Cas1 is the bacterial CRISPR-associated protein that helps insert fragments of foreign DNA into the CRISPR array. The site in question is a mostly helical surface, where leucines, alanines and aromatic rings lie among charged and polar side chains.

The target sequence is: MRFRGRSRRPPLDPVNALLSFLYTLLTHDCRSAAEAVGLDPAVGFLHRDRPGRPSLALDLMEELRPVLADRLALSLINRRQLGARDFETRDGGAVTMTDDGRRTLLTAWQARKREELVHPFLGEKAPLGLVPYIQAQMLSRHLRGDLDAYPPWFWR

The starting design is a 68-residue minibinder: MKMTRAERKMEYYYRKLGRAKPSEFLYYWQQAADYTEEAIVMADDQDRKERIMRRSQRWALRAYRRNN

The binder meets Cas1 mainly through its second and third helices. All structures and binding effects here are computed rather than measured, so however plausible they look, they remain predictions. Each mutant is made from and compared with the parent sequence, meaning the best design up to that point.

The first change is Asp34→Lys, in the binder's second helix. The aspartate rests against target Gln110, shares a backbone hydrogen bond with it, and forms a salt bridge with target Arg114. When binding is evaluated, the change is predicted to hurt, and it is dropped. The mutant cannot be placed reliably, but a positive charge probably sits poorly near the target's Lys113 and Arg114.

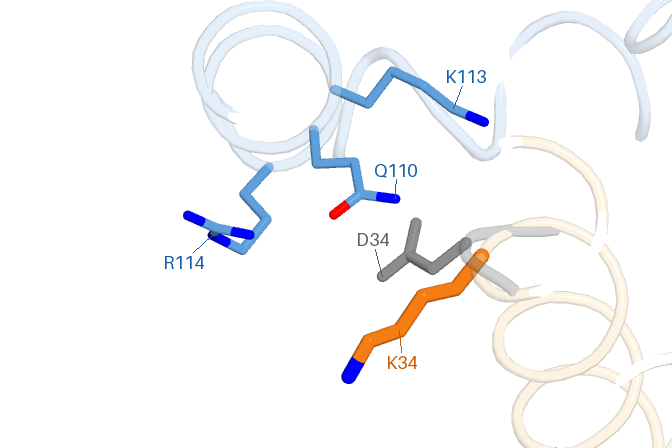
Asp34→Lys, with the old side chain in gray, the new one in orange, and target Gln110, Lys113 and Arg114 in blue. The close-ups each come from a single predicted structure, whose polar contacts are dashed; only those that persist from model to model count as bonds in the text.

Lys49→Val alters a third-helix residue that only grazes target Phe21. What this does to predicted binding is leave it about as it is, so the parent sequence stays. Valine finds no lasting partner on Cas1, which suggests that neither side chain contributes much here.

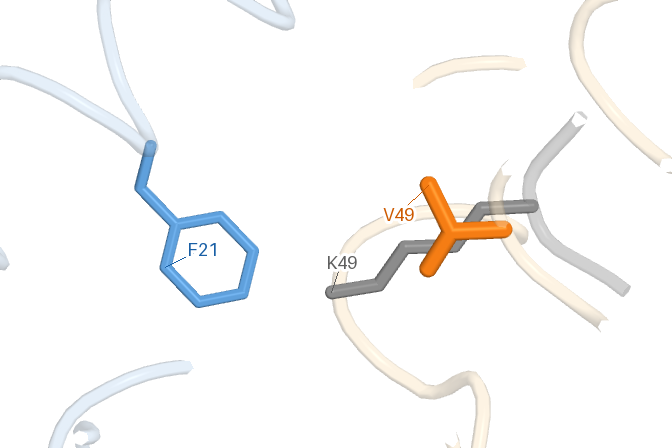
Lys49→Val, shown with target Phe21.

Asp34→Thr puts a neutral, branched residue in place of the aspartate that meets target Gln110 and Arg114. Adding it to the binder is expected to make binding weaker, and it is not kept. Its contacts are uncertain. Losing the negative charge is a likely cost, and threonine is also a mediocre helix former.

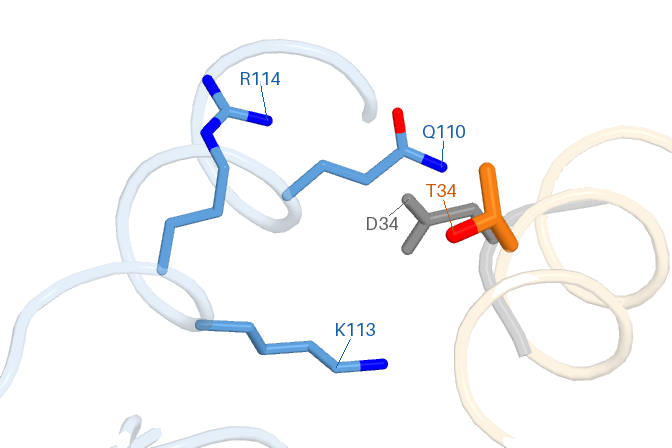
Asp34→Thr beside target Gln110, Lys113 and Arg114.

Glu38→Asp shortens a second-helix side chain that lies against target Leu106. On evaluation, it hurts predicted binding, so glutamate stays. No dependable bound structure emerges. Since the charge is unchanged, the loss may reflect aspartate's shorter reach toward the leucine or its weaker preference for helices.

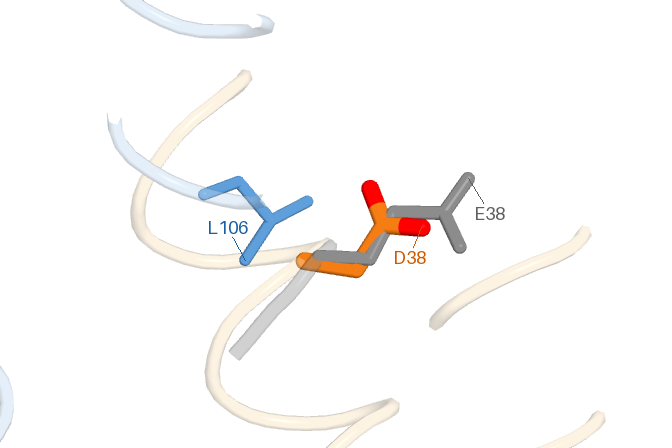
Glu38→Asp next to target Leu106.

Glu37→Pro changes the neighboring residue, which touches target Leu25, hydrogen bonds to target Trp109 and pairs with target Lys113, while sitting near the like charge of target Asp29. The predicted effect is to weaken binding greatly, and the change is discarded. The mutant's placement is unclear, but proline lacks the backbone NH that a helix needs and probably distorts this stretch.

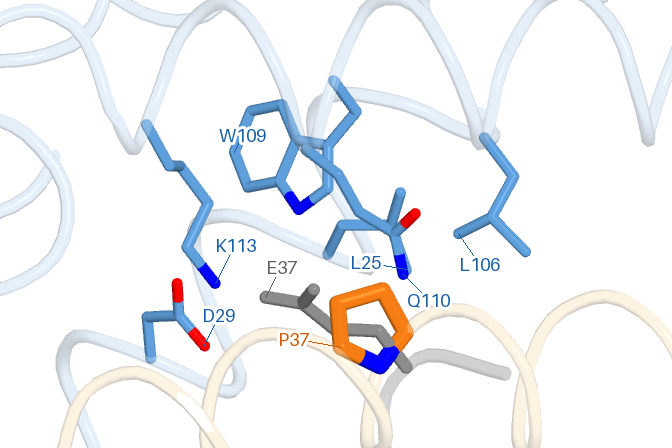
Glu37→Pro among target Leu25, Asp29, Trp109 and Lys113.

Phe25→Arg replaces a ring early in the second helix that leans on target Tyr133. This change should make binding much tighter, according to the prediction, and the mutant becomes the parent sequence.

The arginine itself only brushes that tyrosine. Elsewhere, binder Trp29 gains contact with target Asp29 and a hydrogen bond to target Ser32, and binder Glu37 gains a hydrogen bond to target Gln110. Binder Asp34 loses its bridge to target Arg114, and binder Thr36 leaves target His28. One reading is that removing the ring lets the whole helix settle differently, so that the benefit appears at other positions.

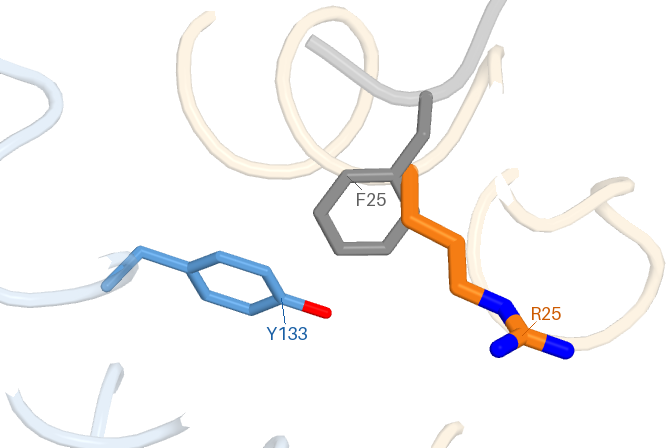
Phe25→Arg, shown with target Tyr133.

Asp34→Ser is made on this new parent sequence, where the aspartate still lies against target Gln110 but now pairs with target Lys113. Evaluation predicts that it hurts binding badly, so it is set aside. Serine keeps the backbone hydrogen bond but loses the packing and the salt bridge, and binder Glu37 loses its bond to target Gln110. Together with lysine and threonine, this points to a need for negative charge facing the target's basic patch.

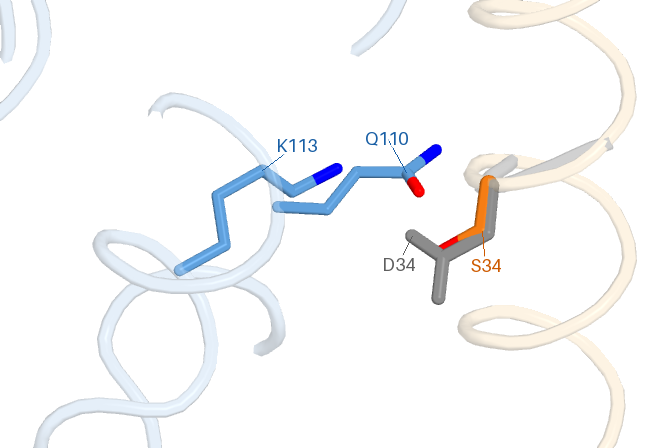
Asp34→Ser beside target Gln110 and Lys113.

Glu38→Tyr offers target Leu106 an aromatic ring in place of the glutamate it touches. What that does to modelled binding is weaken it, and the parent sequence stands. Tyrosine still reaches the leucine, and binder Thr36 regains target His28, so the contacts do not explain the loss.

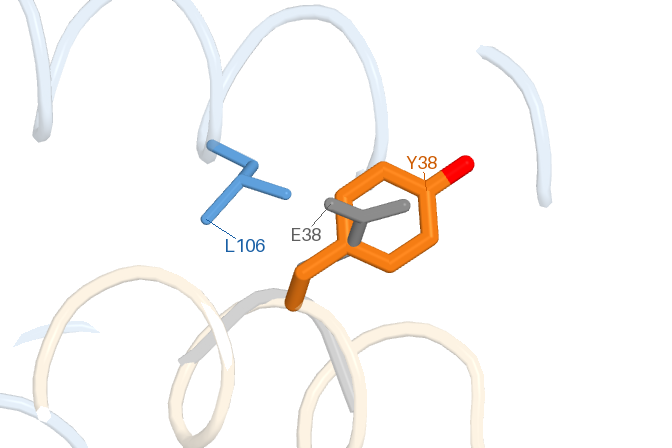
Glu38→Tyr next to target Leu106.

Met42→Gly removes a side chain late in the second helix that lies along target Arg102 and Arg103. With this change, binding is expected to be much weaker, so methionine is retained. There is no trustworthy structure for the mutant. Glycine presumably gives up the packing against both arginines and loosens the helix as well.

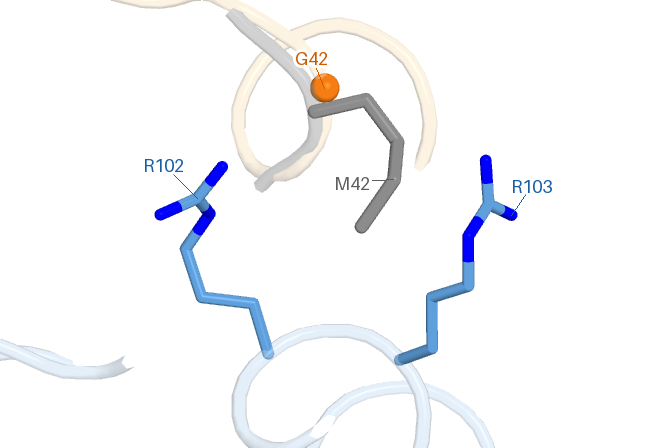
Met42→Gly laid onto the parent's pose, with target Arg102 and Arg103.

Gly18→Ala adds a methyl group in the first helix, at a position with no consistent contact with Cas1. The computed evaluation shows a large loss of binding, and the change is dropped. Alanine does not engage the target either, and the only gain is binder Thr36 touching target His28, which leaves the result unexplained. The methyl might crowd the binder's own helices, but that is a guess.

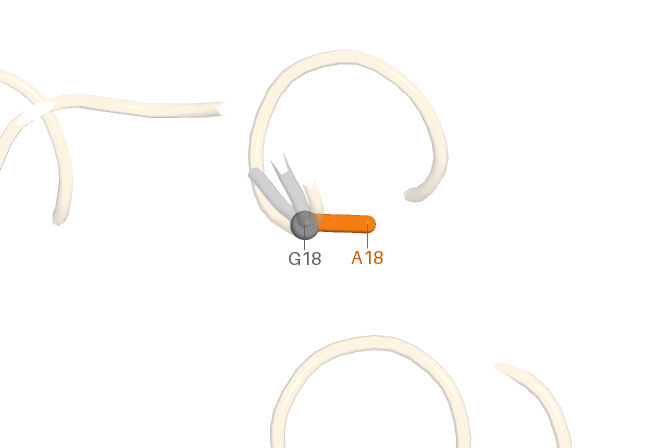
Gly18→Ala, with no target residue near enough to draw.

Leu17→Met changes the adjacent first-helix residue, which makes only glancing contact with target Ala36 and Tyr133. Its predicted effect is to strengthen binding, so it joins Arg25 in the parent sequence. Methionine settles against target Ala36, while binder Thr36 and Gln57 pick up target His28 and Arg31, respectively. A longer, unbranched chain can probably reach the small alanine more easily than leucine can.

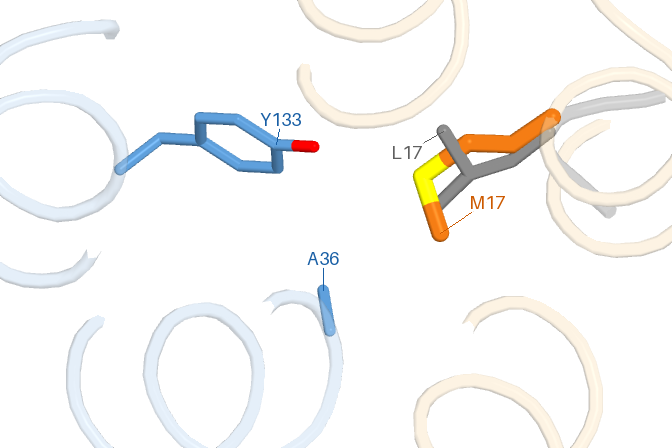
Leu17→Met, shown with target Ala36 and Tyr133.

Gln30→Leu puts a hydrophobic residue where a second-helix glutamine rests on target Leu130. Adding it should make binding much weaker, by prediction, and glutamine stays. The mutant has no well-defined bound position, so contacts offer no explanation. Perhaps the spot is partly exposed and suits a polar tip, even with a leucine across from it.

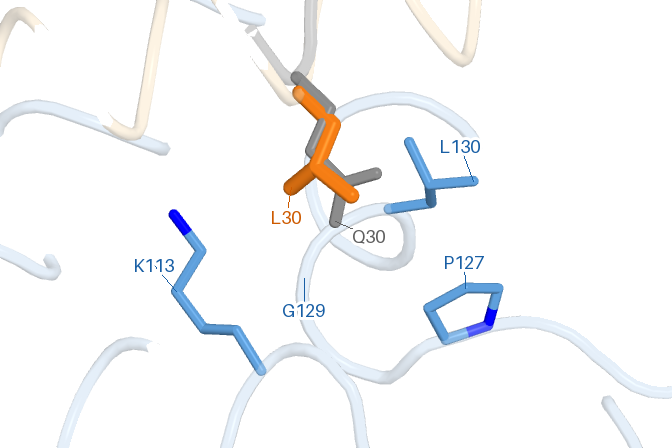
Gln30→Leu near target Lys113, Pro127, Gly129 and Leu130.

Glu38→Lys reverses the charge of the residue touching target Leu106. When evaluated, it is predicted to hurt binding severely and is not carried forward. Its contacts cannot be read with confidence, though repulsion from this generally basic part of Cas1 is plausible. With aspartate and tyrosine also falling short, the position seems to favor glutamate's length and charge together.

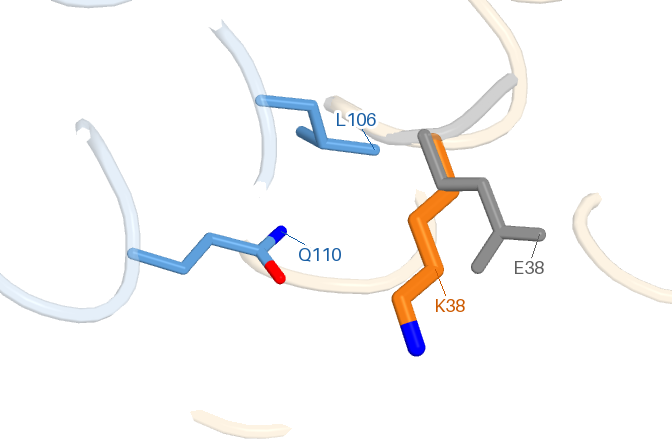
Glu38→Lys laid onto the parent's pose, with target Leu106 and Gln110.

Glu37→Pro comes up again, now alongside Arg25 and Met17 in the binder. Here the glutamate engages the target's Leu25, Trp109, Gln110 and Lys113, and remains close to its Asp29. What proline does to predicted binding is again to weaken it greatly, leaving the parent sequence unchanged. No reliable complex results, as would be expected if the helix is disrupted in either background.

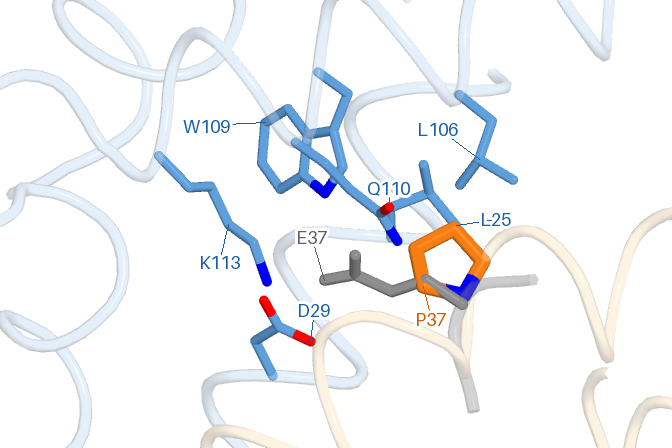
Glu37→Pro laid onto the parent's pose, with target Leu25, Asp29, Trp109, Gln110 and Lys113.

Glu37→Asn swaps that same glutamate, with its salt bridge to target Lys113 and its proximity to target Asp29, for a shorter, neutral amide. Adding it is expected to make binding tighter, and it enters the parent sequence.

Asparagine still lies against target Leu25 and Trp109, and it hydrogen bonds to the target's Asp29, Trp109 and Lys113. An amide can both donate and accept hydrogen bonds, which suits a spot between an acid and a base. Turning a repulsion into a hydrogen bond apparently outweighs losing the salt bridge and the bond to target Gln110.

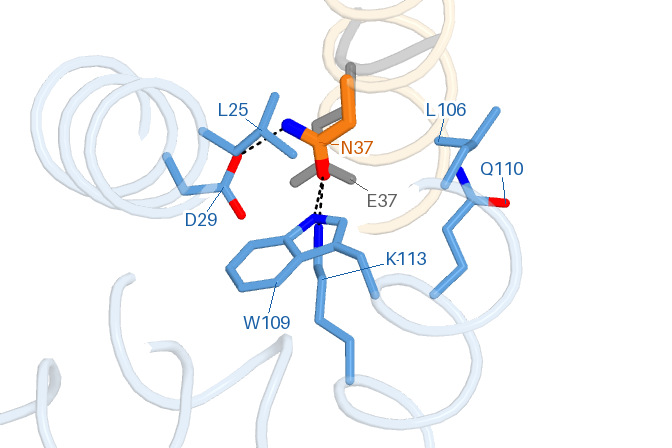
Glu37→Asn among target Leu25, Asp29, Trp109, Gln110 and Lys113.

Val41→Asp changes a second-helix residue that nestles among target Phe21, Leu25, Arg102 and Leu106 and shares a backbone hydrogen bond with that arginine. Evaluation gives a large drop in predicted binding, so valine stays. The mutant's position on Cas1 is unresolved, but burying a carboxylate in a mostly hydrophobic pocket is probably costly, even with an arginine at hand.

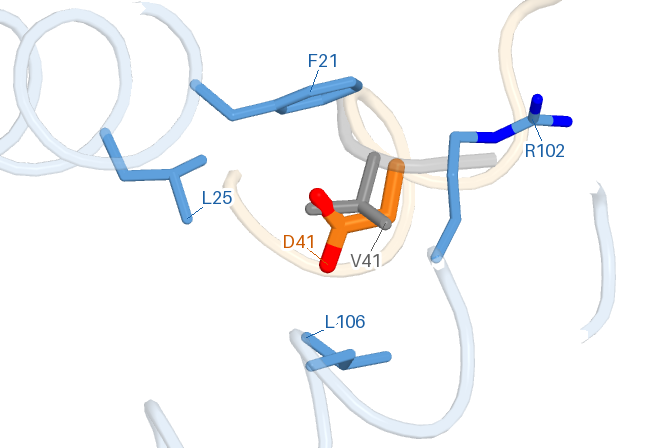
Val41→Asp laid onto the parent's pose, with target Phe21, Leu25, Arg102 and Leu106.

The best design overall carries Leu17→Met, Phe25→Arg and Glu37→Asn. It is predicted to bind far better than the start, and its interface is modelled with confidence.

Its sequence is: MKMTRAERKMEYYYRKMGRAKPSERLYYWQQAADYTNEAIVMADDQDRKERIMRRSQRWALRAYRRNN

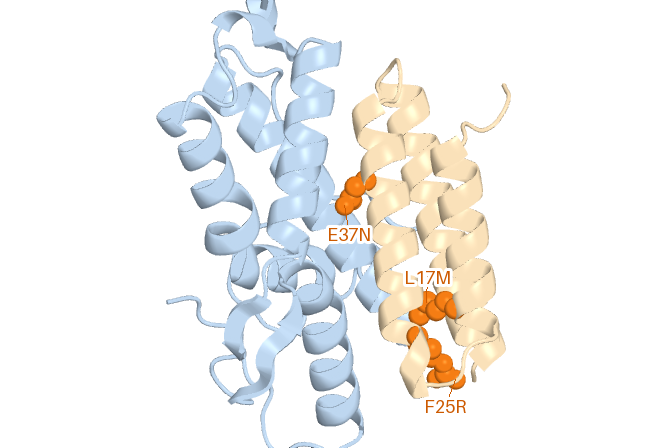
The whole final complex, with Cas1 in pale blue, the binder in pale orange, and the side chains that differ from the start as orange spheres.

For this target, the predictions favor a binder whose second helix carries the interface, with hydrophobic contacts toward both ends and polar ones between. At one end, binder Leu26 and Trp29 cover target Leu130 and Tyr133, with Gln30 preferred over leucine and Arg25 strongly preferred over phenylalanine. At the other, binder Val41 fills the pocket by target Phe21, Leu25 and Leu106, and binder Met42 lies along two target arginines. In between, the favored binder residues are an acid at 34 facing target Lys113, a neutral amide at 37 linking target Asp29, Trp109 and Lys113, and glutamate at 38.

On the binder's first helix, the predictions favor a flexible methionine at 17 and glycine at 18, while Tyr14 hydrogen bonds to target Ser32. Binder Ile40, Met53, Ser56 and Gln57 surround target His28, and binder Ala60 and Tyr64 meet target Ala36, although no mutant tests these contacts or that of Tyr14. The changes the predictions disfavor in the binder are proline within the second helix, loss of the negative charge at 34 or 38, a shorter acid at 38, a buried acid at 41, glycine at 42, and even an added methyl group at 18.